Nanobody designs against the DNA/RNA-binding protein Alba from Thermoprotei

Target sequence: MSMEESRITIGNKPILDYIVSIAILFNQGVKRIVIRGKGDNISKAVAVYNAIKERMGDAVKLSDVRIGSENRKGKLTSFIEIVIERIM

Starting nanobody, numbered sequentially rather than by an antibody scheme: QVQLVESGGGLVQAGGSLRLSCGASGTNFIFNRMGWYRQASGKQRELVASISDDGFTVYADSVKGRFTISRDNAKNTVYLQMNSLKPEDTAVYYCKAVYRTRYREYDYWGQGTQVTVSS

Structure prediction before any mutation:
């Protein structure tokens, strides 16, 4: 319970599904959520963050943004991690 | 210009209920977000509940399960149903509405309505 952080990796589901998942996690008591997007899903991860911020306003804070690349099976893939925290 | 007017406040005994309303005038657009904040004497204003134009709701932990926010976009009105009221809910309740364009976000505030919960 005291972990207080959860991760959402952006894939092929609609943006609204990720928004609902984030809402459920916050309602379950998770304090921090990492929205992760790789390669072609980087822009979608940003879009998920924007959609959450527009809906939650002051109730959510952007606490960190991490960018970089990872080597997986010899392939270098770019990523973004957007860290948000529930304020209320 | 845009004006927000709260109504429905008053004095109520603990355990009772109140329904707050906030109507907007001076606009023909739909707000992206509407909500209720409260400020008890000597304390900072805090978010109580908010609702987006597509119905996404947020509640403070202290009111979850007891308060329900709703909106009527056709009337540009937001409501707060407050049940199981406690003395610690005593505060001035302010309506807030947010309108967002591509380039700017405009915040609008009401003047507030007093809610007093007696034991």
């Amino acid at each position: 319970m005291s972990m207080e952080e959860s991760r959402i990796t952006i894939g092929n589901k609609p943006i609204l599904d990720y928004i609902v998942s984030i809402a459920i996690l916050f309602n379950q008591g998770v304090k921090r959520i990492v929205i992760r997007g790789k390669g072609d899903n980087i822009s979608k991860a940003v879009a998920v963050y924007n959609a959450i911020k527009e809906r939650m306003g002051d109730a959510v804070k952007l606490s960190d943004v991490r960018i970089g690349s990872e080597n997986r099976k010899g392939k270098l893939t770019s990523f973004i991690e957007i860290v948000i925290e529930r304020i209320m | 210009q845009v004006q927000l007017v709260e109504s429905g406040g008053g004095l109520v005994q603990a355990g009772g209920s109140l329904r707050l309303s906030c109507g907007a005038s001076g606009t023909n657009f739909i707000f992206n977000r509407m909500g209720w904040y409260r400020q008890a004497s000597g304390k900072q204003r805090e978010l109580v509940a908010s609702i987006s134009d597509d119905g996404f709701t947020v509640y403070a932990d202290s009111v979850k399960g007891r308060f329900t926010i709703s909106r009527d976009n056709a009337k540009n009105t937001v409501y707060l149903q407050m049940n199981s009221l406690k003395p610690e809910d005593t505060a001035v309740y302010y309506c807030k509405a947010v309108y967002r364009t591509r380039y700017r976000e405009y915040d609008y505030w009401g003047q507030g309505t007093q809610v007093t919960v007696s034991s």

All structures and outcomes here are model predictions, not experimental results.

Design 1. With R to Q at position 33 and S to V at position 52, the nanobody is predicted to bind far less strongly than the starting design. Originally, R33 in CDR1 hydrogen-bonds to the backbone of target E54 and rests on target G57, while S52 in CDR2 lies against target R55. The variant has no reliable pose, so its contacts are unknown.

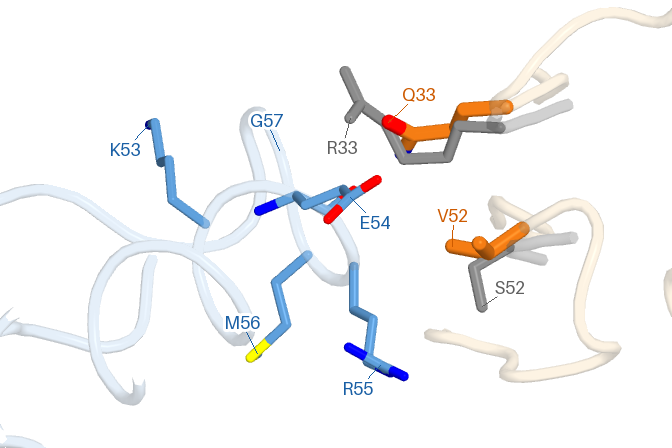
R to Q at position 33 and S to V at position 52 near target E54, R55 and G57, with old side chains gray, new ones orange and target residues blue. Throughout, dashed lines are the polar contacts of just the one model drawn; the description keeps to bonds found in a majority of the models.

Design 2. Mutating R to K at position 33 and K to I at position 96 sends predicted affinity sharply down. K keeps the charge at 33 but offers fewer hydrogen-bond donors, and I cannot replace the salt bridge from K96 in CDR3 to target D58. No dependable pose emerges.

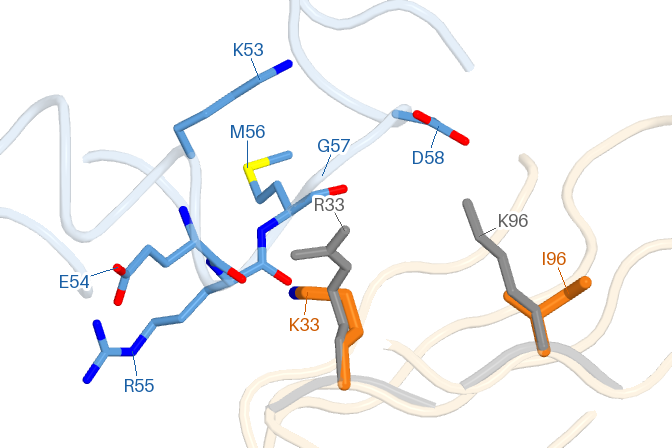
R to K at position 33 and K to I at position 96, overlaid on the starting pose near target E54 and D58.

Design 3. With S to D at position 52 and F to R at position 56, modelled binding drops steeply. F56 in CDR2 covers target I19, A23, R55 and M56, a largely nonpolar patch that probably suits a charged side chain poorly. The variant's placement is uncertain.

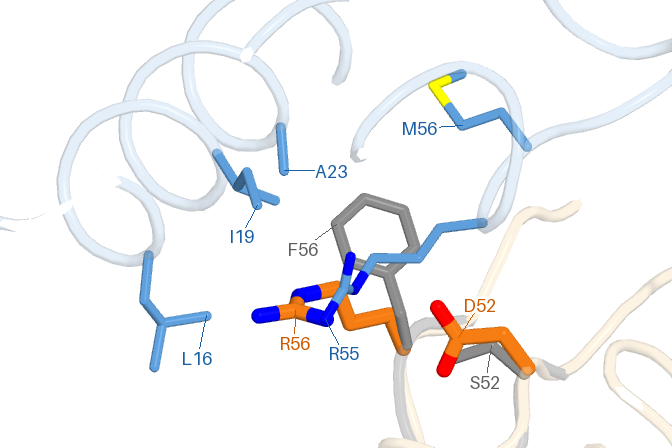
S to D at position 52 and F to R at position 56, overlaid on the starting pose near target I19, A23 and R55.

Design 4. Predicted affinity improves with N to I at position 32 and V to I at position 58, making this the working design. In CDR1, N32 has no stable contact, and I32 only grazes target E54. In CDR2, the larger I58 keeps target A59 and M88 and trades target M56 for F26 and R86. Nanobody R33 picks up target M56, while F56 releases it and gains target L16 and V20. Broader nonpolar packing may explain the gain.

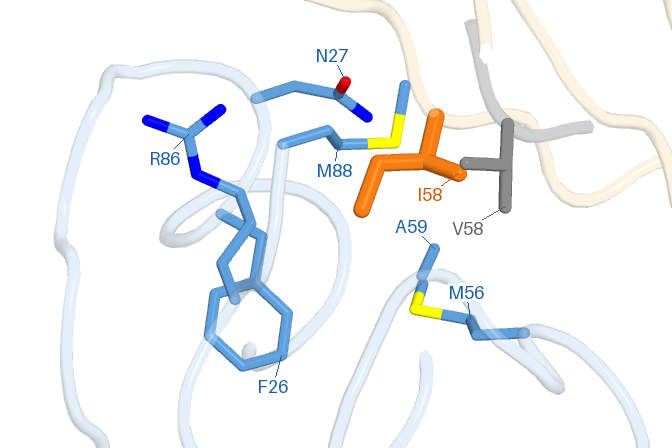
V to I at position 58 near target F26, A59, R86 and M88.

Design 5. Placing R to Y at position 33 and R to Q at position 100 in the working design shifts predicted binding very unfavorably. Two positive charges go: R33 lies along target E54 to G57, and R100 in CDR3 forms a salt bridge with target E54. The variant cannot be placed reliably.

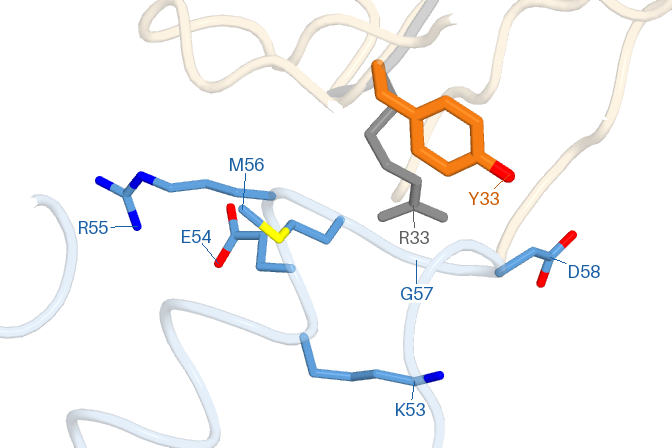
R to Y at position 33, overlaid on the working design's pose near target E54 to G57.

Design 6. With I to K at position 32 and F to V at position 56, predicted recognition of the target improves, and both mutations carry forward. K32 turns a glancing contact into packing and a salt bridge with target E54. The smaller V56 keeps target I19 and R55 but loses L16, V20 and A23. Framework K64 gains a hydrogen bond to the backbone of target Q28. The new polar contacts may outweigh the lost packing.

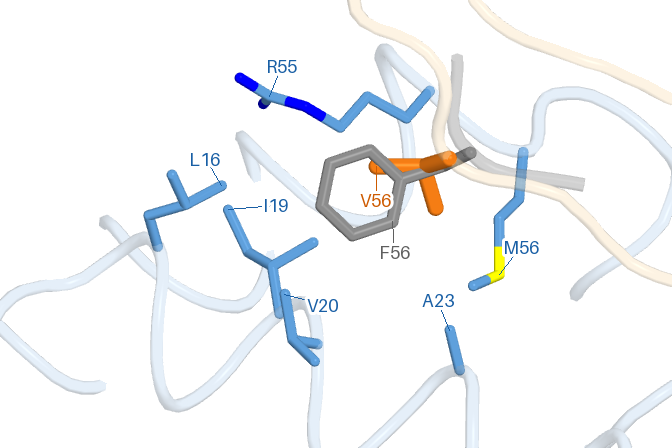
F to V at position 56 near target L16, I19, V20, A23 and R55.

Design 7. The variant with K to I at position 32 and I to F at position 58 is expected to bind far less strongly than the working design. I32 gives up the salt bridge and merely brushes target E54. F58 keeps target M88 but moves from F26, A59 and R86 to target A23, I52, R55 and M56. Framework Y37 loses its hydrogen bond to target D58, and nanobody V56 loses target I19. These losses may together explain the drop.

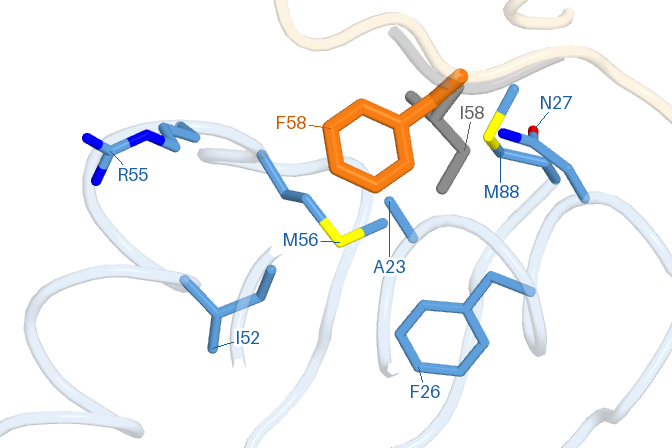
I to F at position 58 near target A23, I52, R55, M56 and M88.

Design 8. Combining V to F at position 56, I to F at position 58 and Y to H at position 99 sends predicted affinity up, giving a new working design. F56 regains target L16, V20 and A23, and F58 settles on target A23, M56 and M88. Neither residue at CDR3 position 99 makes a stable contact. Hydrogen bonds from nanobody Y59 to target N27 and from K64 to target Q28 disappear. The contrast with design 7 suggests that the value of F58 depends on its context, perhaps F56 or K32.

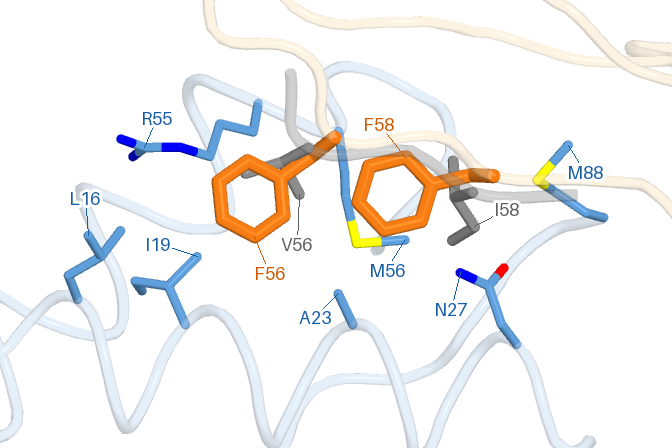
V to F at position 56 and I to F at position 58 near target L16, I19, A23, M56 and M88.

Design 9. With R to Q at position 33 and F to Y at position 58, modelled binding falls sharply. Q33 hydrogen-bonds to the backbone of target R55 and M56 instead of E54, and loses the packing of R33. Y58 leaves target A23 and M88 for A59 and R86, hydrogen-bonding to R86 and the target I87 backbone. Framework L47 loses target M88, and D61 its salt bridge with target K31. The added hydrogen bonds apparently fail to compensate.

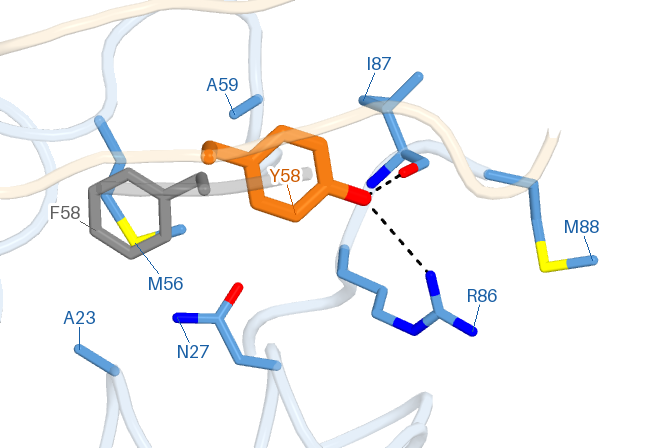
F to Y at position 58 near target A23, R86, I87 and M88.

Design 10. Predicted affinity is greatly diminished by R to K at position 33, S to T at position 52 and F to V at position 58. The first two are conservative, but both alter residues touching target R55, and V offers less surface for target A23, M56 and M88. No trustworthy pose is found.

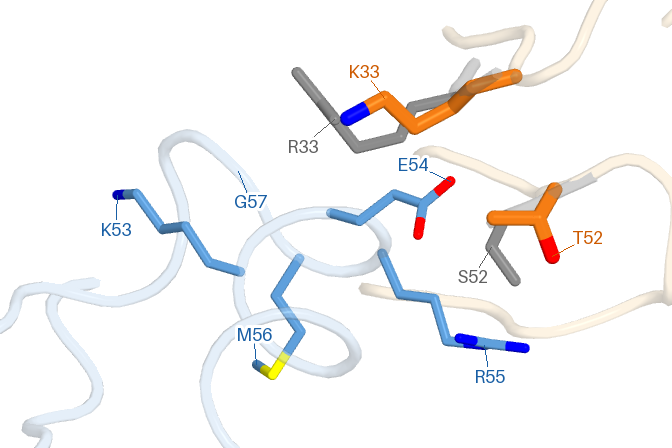
R to K at position 33 and S to T at position 52 near target E54 to G57.

Design 11. Introducing S to R at position 52, D to E at position 54 and Y to P at position 59 shifts predicted binding strongly for the worse. In the working design's CDR2, S52 touches target R55, D54 forms a salt bridge with it, and Y59 only skims the target. R52 might crowd and repel target R55, and proline might distort the backbone, but the pose is too uncertain to tell.

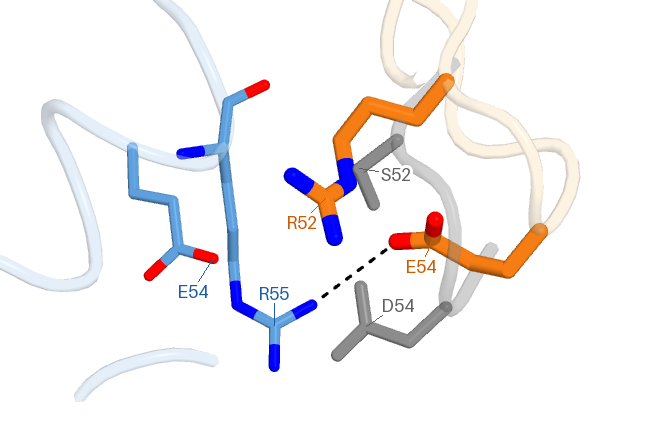
S to R at position 52 and D to E at position 54 near target E54 and R55.

Design 12. With K to Y at position 32, R to Q at position 33 and T to H at position 57, predicted recognition is poorer than in the working design. Y32 loses target E54, and Q33 has only a hydrogen bond to the target R55 backbone, likely a thin substitute for the contacts of R33. Like T57, H57 in CDR2 hydrogen-bonds through its backbone to target N27. Nanobody L47 gains target D58.

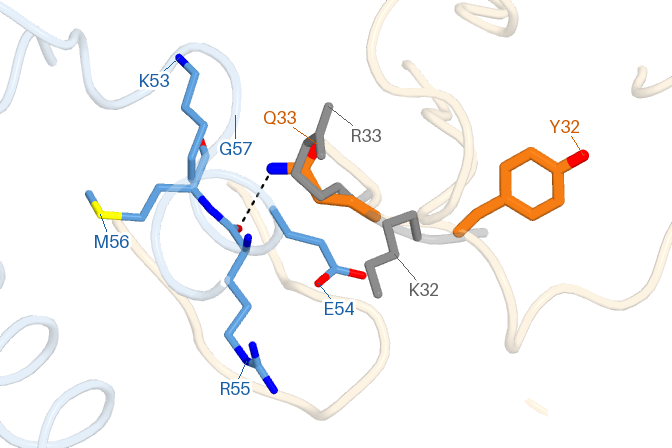
K to Y at position 32 and R to Q at position 33 near target E54 and R55.

Design 13. The variant with F to P at position 56 and K to E at position 96 is computed to bind far less strongly. Proline removes the ring covering target L16, I19, V20 and A23. K96 only grazes target D58 at this stage, but E would put like charges close together. The variant has no settled pose.

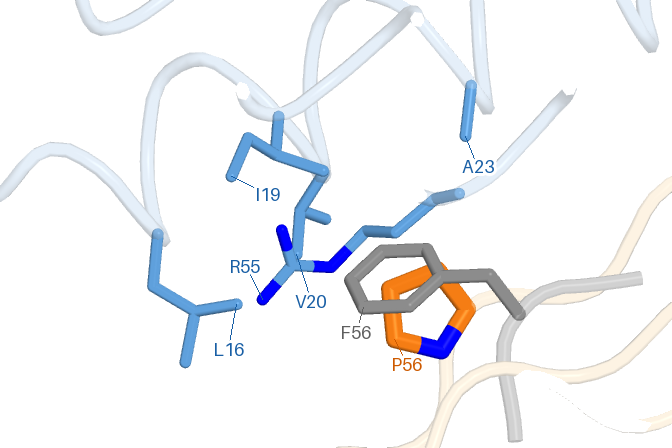
F to P at position 56 near target L16, I19, V20, A23 and R55.

Design 14. Mutating K to N at position 32 and F to L at position 58 lowers predicted affinity. N32 replaces the salt bridge and packing on target E54 with a hydrogen bond. L58 keeps target M56 and M88 but exchanges A23 for F26, and nanobody Y59 regains its hydrogen bond to target N27. Less packing at either mutated position may be responsible.

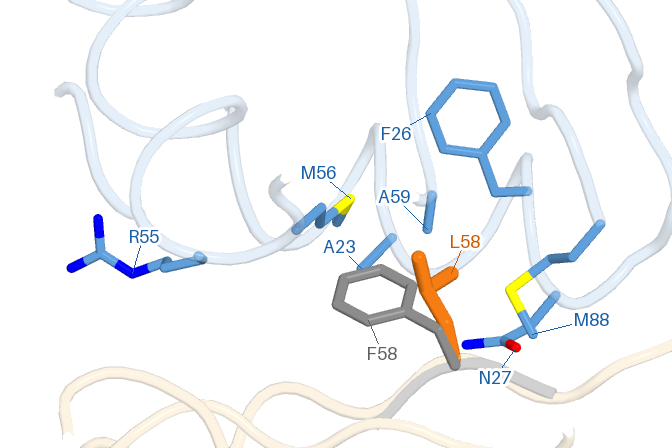
F to L at position 58 near target A23, F26, M56 and M88.

Design 15. With S to V at position 52 and T to I at position 57, modelled binding drops heavily. V52 still touches target R55, but I57 loses the backbone hydrogen bond to target N27. Nanobody R33 slips off target M56 and G57, although Y37 gains packing on target D58. The bulkier side chains may unseat the neighboring contacts.

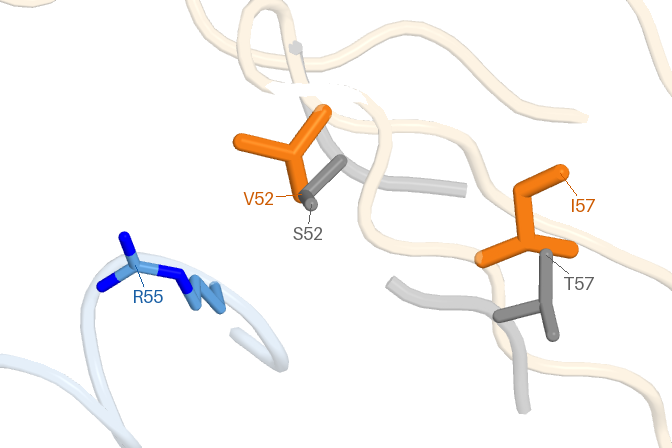
S to V at position 52 and T to I at position 57, with target R55.

Design 16. Predicted affinity is much reduced by K to D at position 32 and S to Y at position 52. D32 would face target E54 with a like charge in place of a salt bridge, and tyrosine may be too large beside target R55. No reliable pose is available to check either idea.

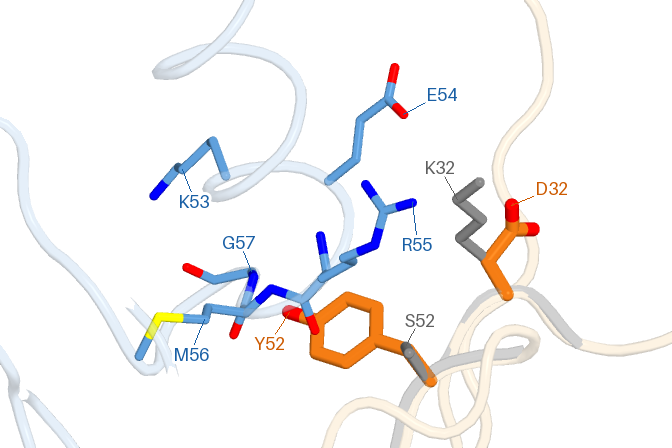
K to D at position 32 and S to Y at position 52, overlaid on the working design's pose near target E54 and R55.

Design 17. Placing K to I at position 32 and R to K at position 100 in the working design shifts predicted binding favorably, and both are kept. I32 packs against target E54 without a salt bridge. K100 supplies that bridge, whereas R100 no longer has a stable contact. Nanobody L47 gains target D58. Unlike in design 7, losing K32 comes with a new charged partner for target E54, which may explain the difference.

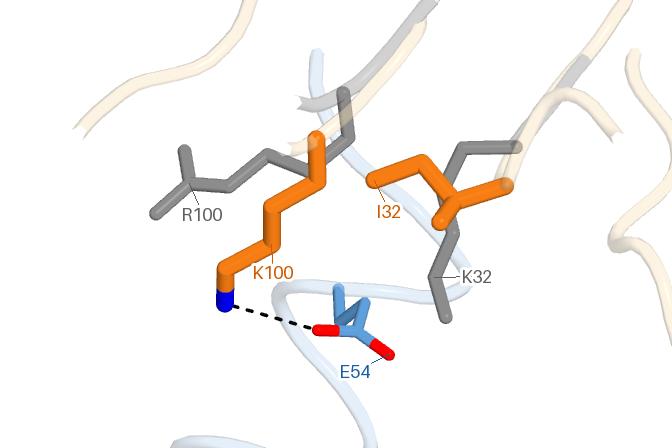
K to I at position 32 and R to K at position 100 beside target E54.

Design 17 is the best overall, with a confidently modelled interface and far stronger predicted binding than the start. It differs from the start at I32, F58, H99 and K100.

Final sequence: QVQLVESGGGLVQAGGSLRLSCGASGTNFIFIRMGWYRQASGKQRELVASISDDGFTFYADSVKGRFTISRDNAKNTVYLQMNSLKPEDTAVYYCKAVHKTRYREYDYWGQGTQVTVSS

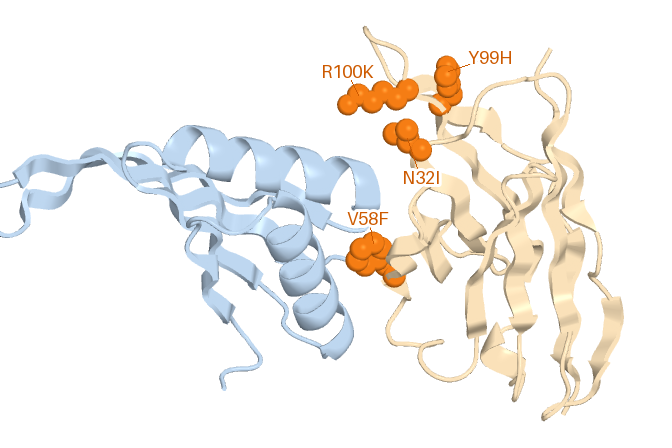
The final complex, with the target pale blue, the nanobody pale orange and side chains that differ from the start as orange spheres.

Because mutations always come in groups, the preferences at single positions are inferences. The predictions favor nonpolar side chains at nanobody positions 56 and 58, best as two phenylalanines covering the helical target residues L16, I19, V20 and A23, along with M56 and M88. They also favor complementary charges: a lysine at 100 or 32 for target E54, K96 for target D58, D54 for target R55, and D61 for target K31 and R86. Nanobody Y37 and the T57 backbone add hydrogen bonds to target D58 and N27.

R33 and the small S52 are best kept, since every design that replaces either is predicted to bind less well. The predictions also argue against acidic residues at 32 or 96, arginine or proline at 56, and giving up nonpolar packing at 58 for extra hydrogen bonds.